# Substitutions in a minibinder against a bacterial protein-tyrosine-phosphatase

The target is a bacterial protein-tyrosine-phosphatase: MKDFMKRFHILVVCTGNICRSPMAERMLQHFMPEHFKEIVTVSSAGTDALHGNQATAFAVQAMKLYGIDISDHRARRLNRSMVAEADLILAMEQYHLKIIRVMKLFAAGKAHLLNRFDNSRKPCGVPDPMGGGLDLYTESAKLIHNCLEGFYVYLEERIDA

The starting minibinder is: DPELLDPLEVLKAFAESKGIEKNEEKKEIFRENADDLIAAFAKSDEKNAEQNIEYLKEIKELIKEGKIEEIIEILEKIIKSLQ

Structure prediction before any mutation:
């Protein structure tokens, strides 16, 4: 009981849970500040995911540029329990936020676009690289990576408040 | 009360979603969302809270039969009562 109350769970949401959200999940885990690693957990799911699907080959390849192996990722379909149990939700696009809000009407206050934390640009979502080449996947990974510094600053305020 | 109005508008839009009357998963989500609103009204000091709770219980039954137009009419009554 007391042990799980010290944990903070982040849920990352995209459409298929085979490209953007596995990349973001694993980057968040990999670059997590050391003092958060024992209390913050990260998972991902997709609004239209097929359970058990692997990350796309291009997503796996793009993540190798960061020294991160995501080949063991398995897709999960987003459900209401995942939304309810998460302390924070990070979505790739606005329509993911709409779906999250429909699943749990009062989740809006804990759900944000990931790229809102990239201070260098206006938040408009992380575009879906599906159907593109490796260069689009690498661009998506870079967009996600660029959000991490601002996100960890936010996370410090959110948890220590 | 924006904390109640916005979720009610989302629930109304969800009731209007294509195919909800034939989609058991969407109907279950709708009923669970109605339960969340019932709990929110029970914790509120809105003077119409008891009546709006009864309306929300009514639409939980109506969604089982796919009676979408009746659900929308009731949701509009709840929304109006908060304005």
């Amino acid at each position: 009981m007391k042990d799980f109350m010290k944990r903070f769970h982040i849920l990352v949401v995209c459409t298929g849970n085979i490209c953007r959200s596995p990349m973001a999940e694993r980057m968040l885990q990999h670059f997590m500040p050391e003092h958060f690693k024992e209390i913050v957990t990260v998972s991902s799911a997709g609004t239209d995911a097929l359970h058990g699907n692997q990350a796309t080959a291009f997503a796996v390849q793009a993540m190798k540029l960061y020294g991160i192996d995501i080949s063991d990722h398995r897709a999960r379909r987003l459900n209401r329990s995942m939304v309810a149990e998460a302390d924070l939700i990070l979505a790739m696009e606005q329509y993911h936020l709409k779906i999250i809000r429909v699943m749990k009407l009062f989740a809006a206050g804990k759900a944000h676009l990931l790229n809102r934390f990239d201070n260098s640009r206006k938040p408009c979502g992380v575009p879906d690289p599906m159907g593109g080449g490796l260069d689009l996947y690498t661009e998506s990974a870079k967009l996600i990576h660029n959000c991490l510094e601002g996100f960890y600053v936010y996370l410090e305020e959110r948890i220590d408040a | 009360d924006p904390e109640l109005l916005d979720p009610l508008e989302v629930l109304k839009a969800f009731a209007e979603s294509k195919g909800i009357e034939k989609n058991e998963e969407k109907k279950e989500i709708f009923r669970e969302n109605a339960d969340d609103l019932i709990a929110a009204f029970a914790k509120s000091d809105e003077k119409n809270a008891e009546q709006n709770i009864e309306y929300l219980k009514e639409i939980k039954e109506l969604i089982k039969e796919g009676k979408i137009e009746e659900i929308i009419e009731i949701l509009e009554k709840i929304i109006k009562s908060l304005q």

All structures here are computed rather than measured, as is every verdict on whether a substitution strengthens, weakens or maintains binding.

## Glu3Phe, Pro7Asp and Val10Trp

The mutant combining Glu3Phe, Pro7Asp and Val10Trp comes out far behind the starting design in the prediction. In the binder's first helix, Pro7 rests against target Leu105 and Phe106, Val10 meets target Arg101, Val102 and Leu105, and Glu3 only grazes Phe106.

The mutant has no reliably modelled position on the target, so any explanation is an inference. Aspartate puts a charge beside hydrophobic side chains, and tryptophan may be too large for the valine's space. The starting sequence remains the working design.

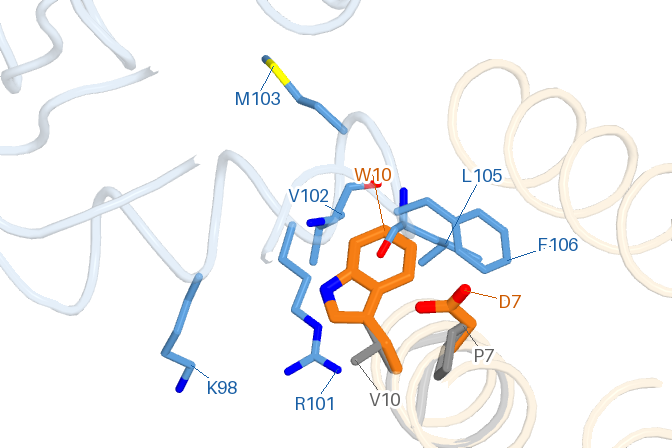
Val10Trp and Pro7Asp overlaid on the earlier pose near target Arg101, Val102, Leu105 and Phe106, with old side chains gray, new ones orange and target residues blue. Each close-up shows one of several predicted models, with close polar atoms joined by dashes; the text counts only contacts that most of the models share.

## Ile29Val and Glu32Leu

With Ile29Val and Glu32Leu, computed binding goes down sharply. Both lie in the binder's second helix, where Ile29 lightly brushes target Val102 and Met103. Glu32 lies against target Arg80, forming a salt bridge and a hydrogen bond from its own backbone.

Leucine cannot pair with that charge, and valine shortens an already marginal reach. Either could matter, but the model finds no convincing complex in which to check.

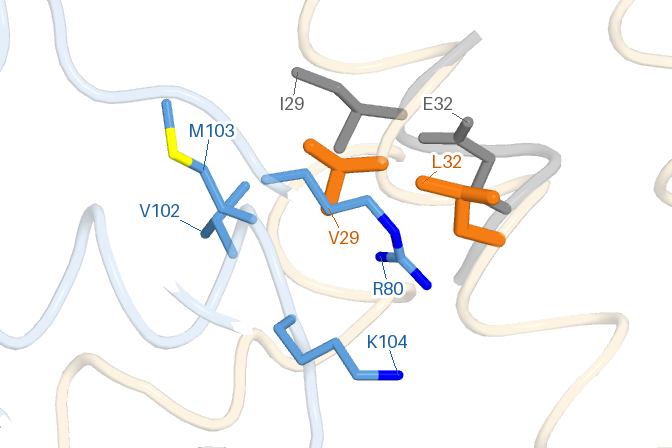
Ile29Val and Glu32Leu superimposed on the earlier pose, with target Arg80, Val102, Met103 and Lys104.

## Asp6Pro, Glu32Leu and Asp36Tyr

Together, Asp6Pro, Glu32Leu and Asp36Tyr are predicted to be very damaging. Binder Asp36 normally forms salt bridges with target Arg80 and Lys104 and leans on Phe106, while binder Asp6 hardly reaches target Arg101.

No dependable binding mode emerges. Removing the acids at both 32 and 36 plausibly leaves the target's basic patch uncompensated, and proline may also disturb the first helix.

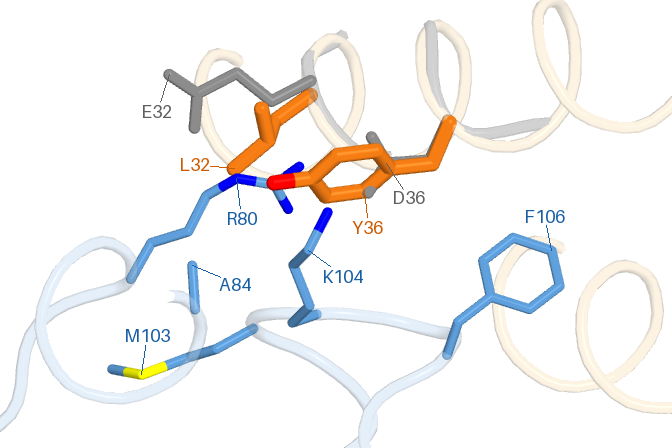
Asp36Tyr and Glu32Leu placed on the earlier pose beside target Arg80, Lys104 and Phe106.

## Asp6Glu, Lys18Glu and Glu50Ala

The mutant carrying Asp6Glu, Lys18Glu and Glu50Ala ranks better and becomes the working design. Where binder Asp6 only skimmed target Arg101, Glu6 forms a salt bridge, presumably because its extra methylene brings the carboxylate within reach.

Binder positions 18, in a loop, and 50, in the third helix, have no lasting target contact before or after. The salt bridge is the most visible explanation, although the substitutions are not tested separately.

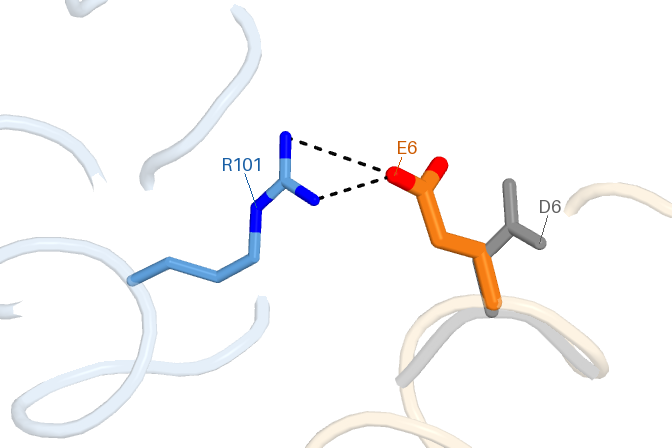
Asp6Glu beside target Arg101.

## Phe14Tyr, Glu25Ile and Glu32Met

Introducing Phe14Tyr, Glu25Ile and Glu32Met makes the design much less likely to bind, by the model. Tyr14 keeps the binder's contact with target Val102. Ile25, however, gives up the salt bridge to target Arg77, and Met32 still touches target Arg80 but cannot pair with its charge. Lost charge pairing is a reasonable suspect, though the added hydroxyl at 14 may also carry a cost.

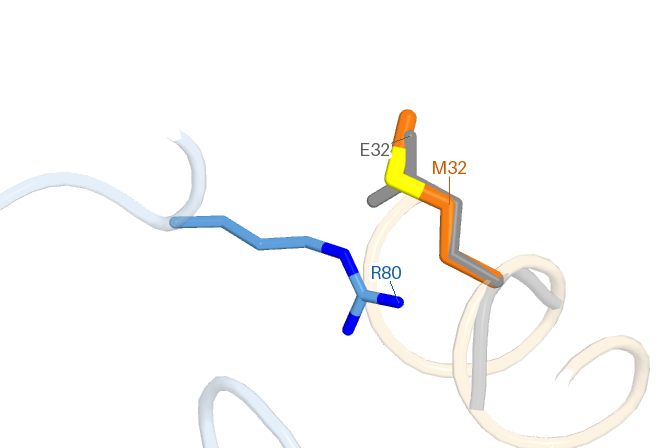
Glu32Met next to target Arg80.

## Phe14Leu, Glu25Asp and Leu37Gly

Phe14Leu, Glu25Asp and Leu37Gly together rank far worse. In the working design, Leu37 covers target Leu105 and Phe106, Phe14 meets target Val102, and Glu25 pairs with target Arg77.

The mutant cannot be placed with confidence. Every substitution shrinks a contacting side chain, and glycine also tends to destabilize a helix, so both packing and fold may suffer.

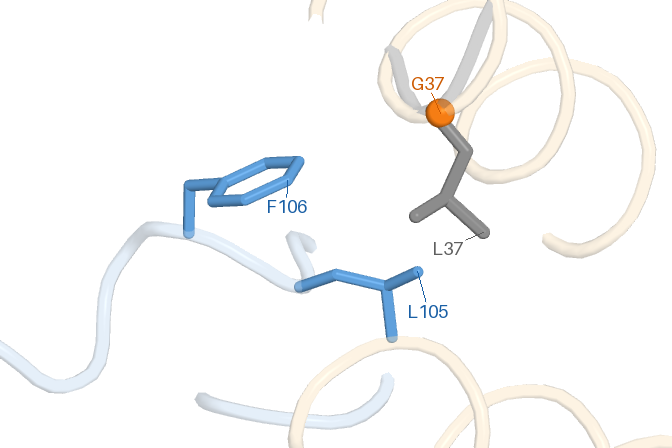
Leu37Gly mapped onto the earlier pose, facing target Leu105 and Phe106.

## Leu37Tyr

On its own, Leu37Tyr sends computed binding steeply down. The tyrosine still contacts target Leu105 and Phe106, but elsewhere binder Val10 loses target Val102, binder Ile29 loses target Met103, and binder Glu25 loses its salt bridge to target Arg77. The larger ring seems to shift the binder, preserving the local contact at the expense of distant ones.

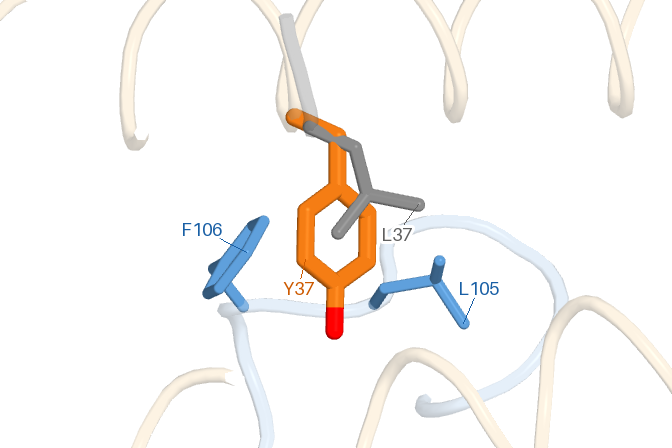
Leu37Tyr against target Leu105 and Phe106.

## Ile29Phe

The single substitution Ile29Phe is predicted to be strongly damaging. Both side chains rest on target Met103, yet with phenylalanine the contact between binder Val10 and target Val102 disappears. A rigid ring may keep the helices from seating properly, though this modest contact change does not fully explain so large a drop.

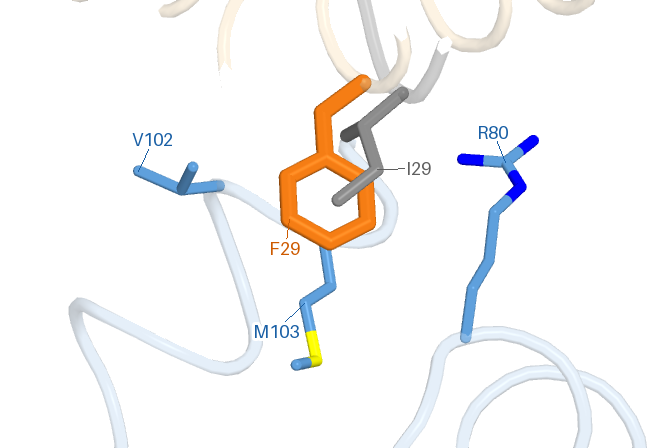
Ile29Phe among target Arg80, Val102 and Met103.

## Glu32Gly

Glu32Gly alone comes out ahead in the prediction and is carried into the working design. The glutamate's packing and salt bridge with target Arg80 give way to a hydrogen bond from the binder's backbone to that arginine.

This salt bridge is therefore dispensable in the model, which argues against blaming the earlier leucine and methionine mutants simply on lost charge at 32. Having no side chain may let Arg80 settle closer to the helix, enough to offset glycine's usual cost there.

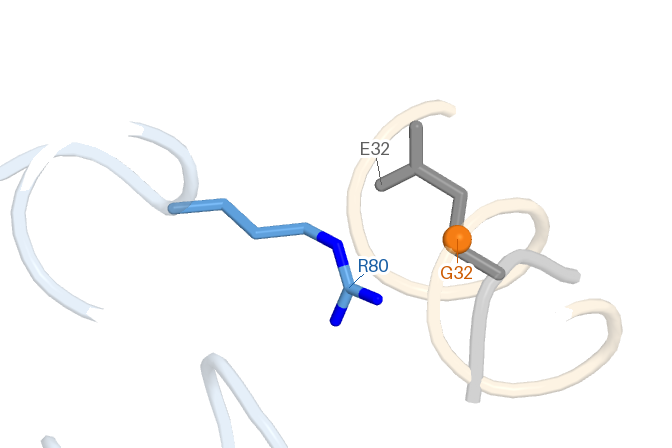
Glu32Gly alongside target Arg80.

## Pro2Arg and Ala39Lys

Pro2Arg with Ala39Lys is predicted to be tolerated, ranking about level. Neither binder position, in the first and second helices respectively, engages the target consistently with either side chain. That probably explains why the added positive charges matter so little, and the working design is unchanged.

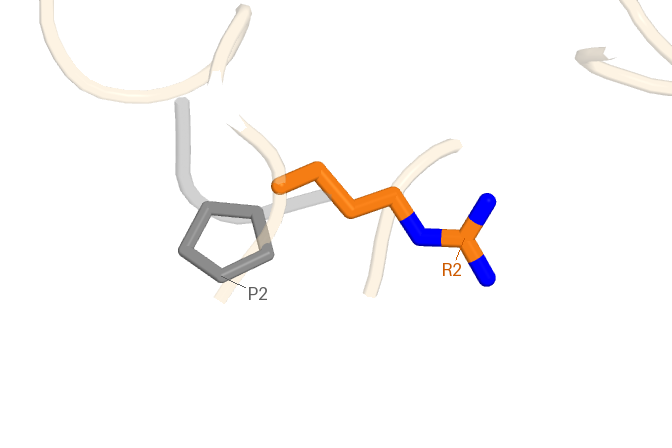
Pro2Arg, with no target residue near enough to show.

## Leu11Tyr and Ala39Lys

Computed binding goes up with Leu11Tyr and Ala39Lys, and both join the working design. In the first helix, Leu11 only grazed target Leu105, whereas Tyr11 lies against it. Binder Pro7 gives up its own contact with Leu105, and Lys39 still has no stable target partner.

The longer aromatic side chain may cover the target leucine better. Since Ala39Lys also appears in the preceding neutral mutant, tyrosine is the likelier contributor, though it is not tested alone.

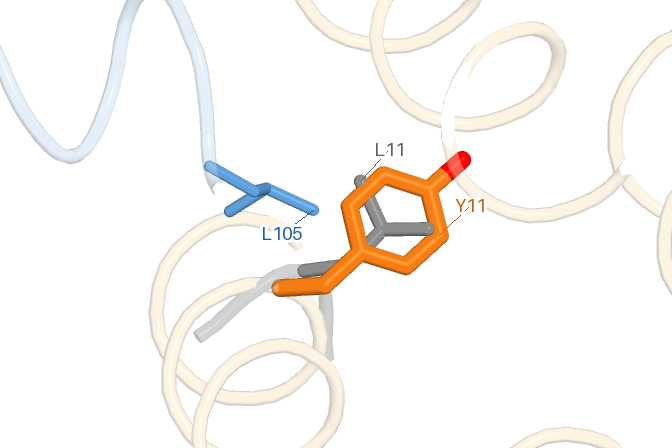
Leu11Tyr beside target Leu105.

## Arg31Ile, Asp35Ser and Lys47Pro

The combination of Arg31Ile, Asp35Ser and Lys47Pro leaves computed binding about the same and is not kept. None of these binder residues, old or new, holds a contact with the target. Positions 31 and 35 sit beside interface residues in the second helix, but neighbors along a helix point in different directions, which likely explains their freedom.

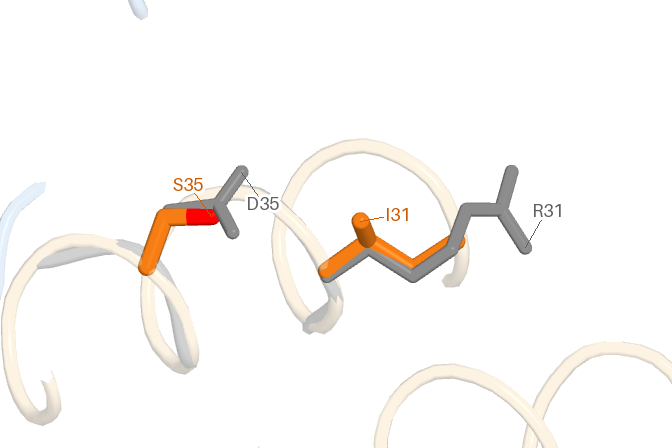
Arg31Ile and Asp35Ser, with no target residue in drawing range.

## Glu25Arg, Asn33Gln and Leu37Ala

With Glu25Arg, Asn33Gln and Leu37Ala, the mutant falls far behind in the prediction. Arg25 gains a hydrogen bond to the backbone of target Leu78, but sets a positive charge against target Arg77 where there was a salt bridge. Gln33 still touches target Leu105 and bonds to the Val102 backbone, yet loses the asparagine's hydrogen bonds to Arg80 and the Leu105 backbone. Ala37 loses target Leu105 and scarcely reaches Phe106.

New contacts from binder Leu4, Pro7 and Asp36 to target Phe106, Leu105 and Lys104, respectively, apparently cannot make up for this mix of repulsion and lost fit.

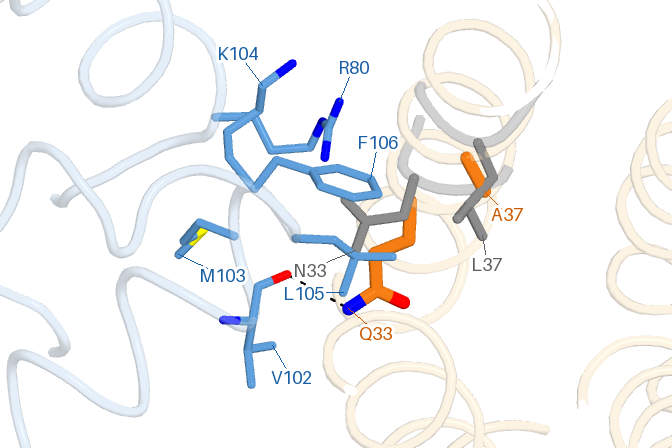
Asn33Gln and Leu37Ala with target Arg80 and the stretch from Val102 to Phe106.

## Tyr11Leu, Gly32Asp and Ile68Lys

Tyr11Leu, Gly32Asp and Ile68Lys yield a mutant that ranks worse. Leu11 still meets target Leu105, and binder Pro7 regains its contact there. Asp32 keeps the backbone hydrogen bond to target Arg80 while adding packing and a salt bridge, and position 68 stays off the interface.

The contacts do not explain the decline. Losing the tyrosine or glycine may be responsible, or lysine may suit the binder's fourth helix less well than isoleucine.

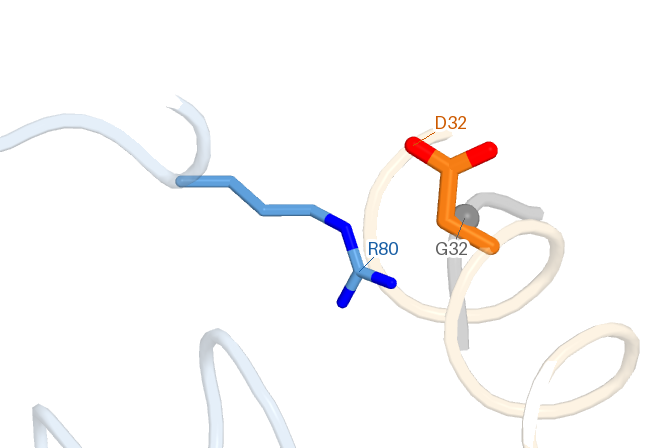
Gly32Asp next to target Arg80.

## Glu3Gln, Leu4Ile and Glu28Gly

By the model, the mutant with Glu3Gln, Leu4Ile and Glu28Gly is far less likely to bind. Binder Glu3 and Leu4 only brush target Phe106, and Glu28 has no persistent target contact, yet the mutant gives no trustworthy complex. Such faint contacts offer little explanation. One possibility is that another glycine, a turn from Gly32, weakens the second helix.

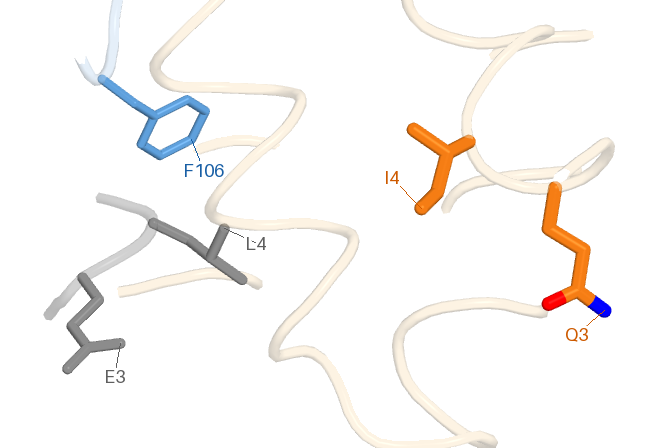
Glu3Gln and Leu4Ile overlaid on the earlier pose near target Phe106.

## Lys47Pro

Taken alone, Lys47Pro ranks about even with the working design and is not adopted. Neither residue makes sustained contact with the target, and this binder loop presumably accommodates proline's restricted backbone more easily than the middle of a helix would.

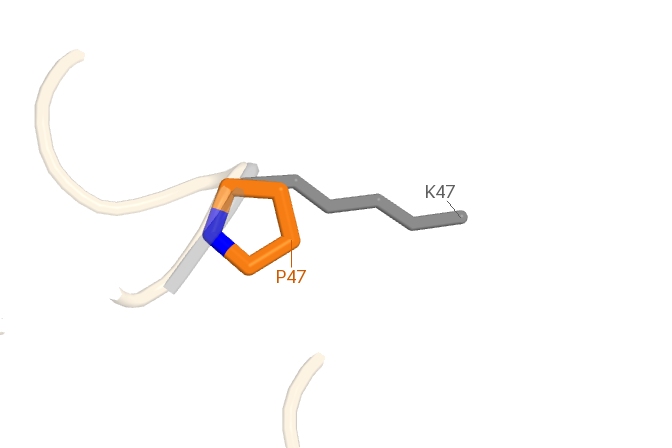
Lys47Pro, with no target residue close enough to appear.

## Tyr11His, Asp35Ser and Glu73Lys

The set Tyr11His, Asp35Ser and Glu73Lys is predicted to be severely damaging. Of the binder residues replaced, only Tyr11 contacts the target, at Leu105, and the mutant's placement is uncertain.

Smaller, more polar histidine may be a poor partner for that leucine. Asp35Ser was part of a tolerated mutant, but an indirect effect of the charge reversal at 73, in the fourth helix, cannot be excluded.

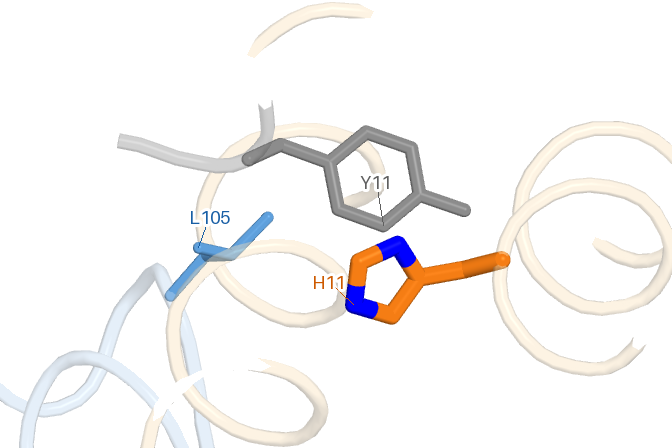
Tyr11His superimposed on the earlier pose beside target Leu105.

## Glu6Asp, Gly32Ser and Asp36Asn

Computed binding drops a long way with Glu6Asp, Gly32Ser and Asp36Asn. In the working design, Glu6 pairs with target Arg101, the Gly32 backbone bonds to target Arg80, and Asp36 bridges target Arg80 and Lys104.

The model settles on no credible arrangement. The shorter acid at 6, added side chain at 32 and neutral amide at 36 could each loosen the hold on these basic residues.

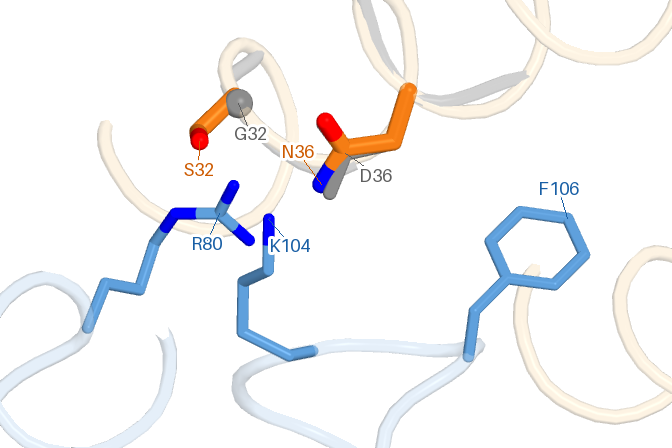
Asp36Asn and Gly32Ser placed on the earlier pose with target Arg80, Lys104 and Phe106.

## The design with Asp6Glu, Leu11Tyr, Lys18Glu, Glu32Gly, Ala39Lys and Glu50Ala

The best design overall carries these substitutions, ranks far better than the start and has a confidently predicted interface.

Its sequence is: DPELLEPLEVYKAFAESEGIEKNEEKKEIFRGNADDLIKAFAKSDEKNAAQNIEYLKEIKELIKEGKIEEIIEILEKIIKSLQ

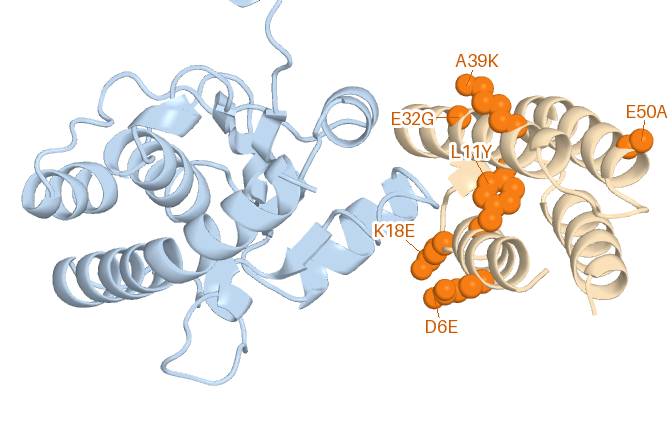
The whole final complex, with the target pale blue, the binder pale orange and side chains that differ from the start as orange spheres.

## What this target wants from a binder

The predictions favor closely fitted nonpolar packing around target Val102, Met103, Leu105 and Phe106. The binder supplies it through Pro7, Val10, Tyr11 and Phe14 in the first helix and Ile29, Leu37 and Ala40 in the second. Tyrosine suits position 11, whereas 29 and 37 do much better with their branched aliphatic side chains than with the aromatics tried.

Around that patch, the favored design matches the target's basic residues with acids: Glu6 for Arg101, Glu25 for Arg77, and Asp36 for Arg80 and Lys104. Binder Asn33 provides a short amide that bonds to Arg80 and the target backbone. At binder position 32, glycine and its backbone hydrogen bond are preferred to glutamate's salt bridge.

The clearest thing to avoid is aromatic bulk at 29 or 37. Combined substitutions also argue, less directly, against shrinking Leu37, removing the acids at 25 or 36, lengthening Asn33, or placing strongly polar side chains against target Leu105 and Phe106.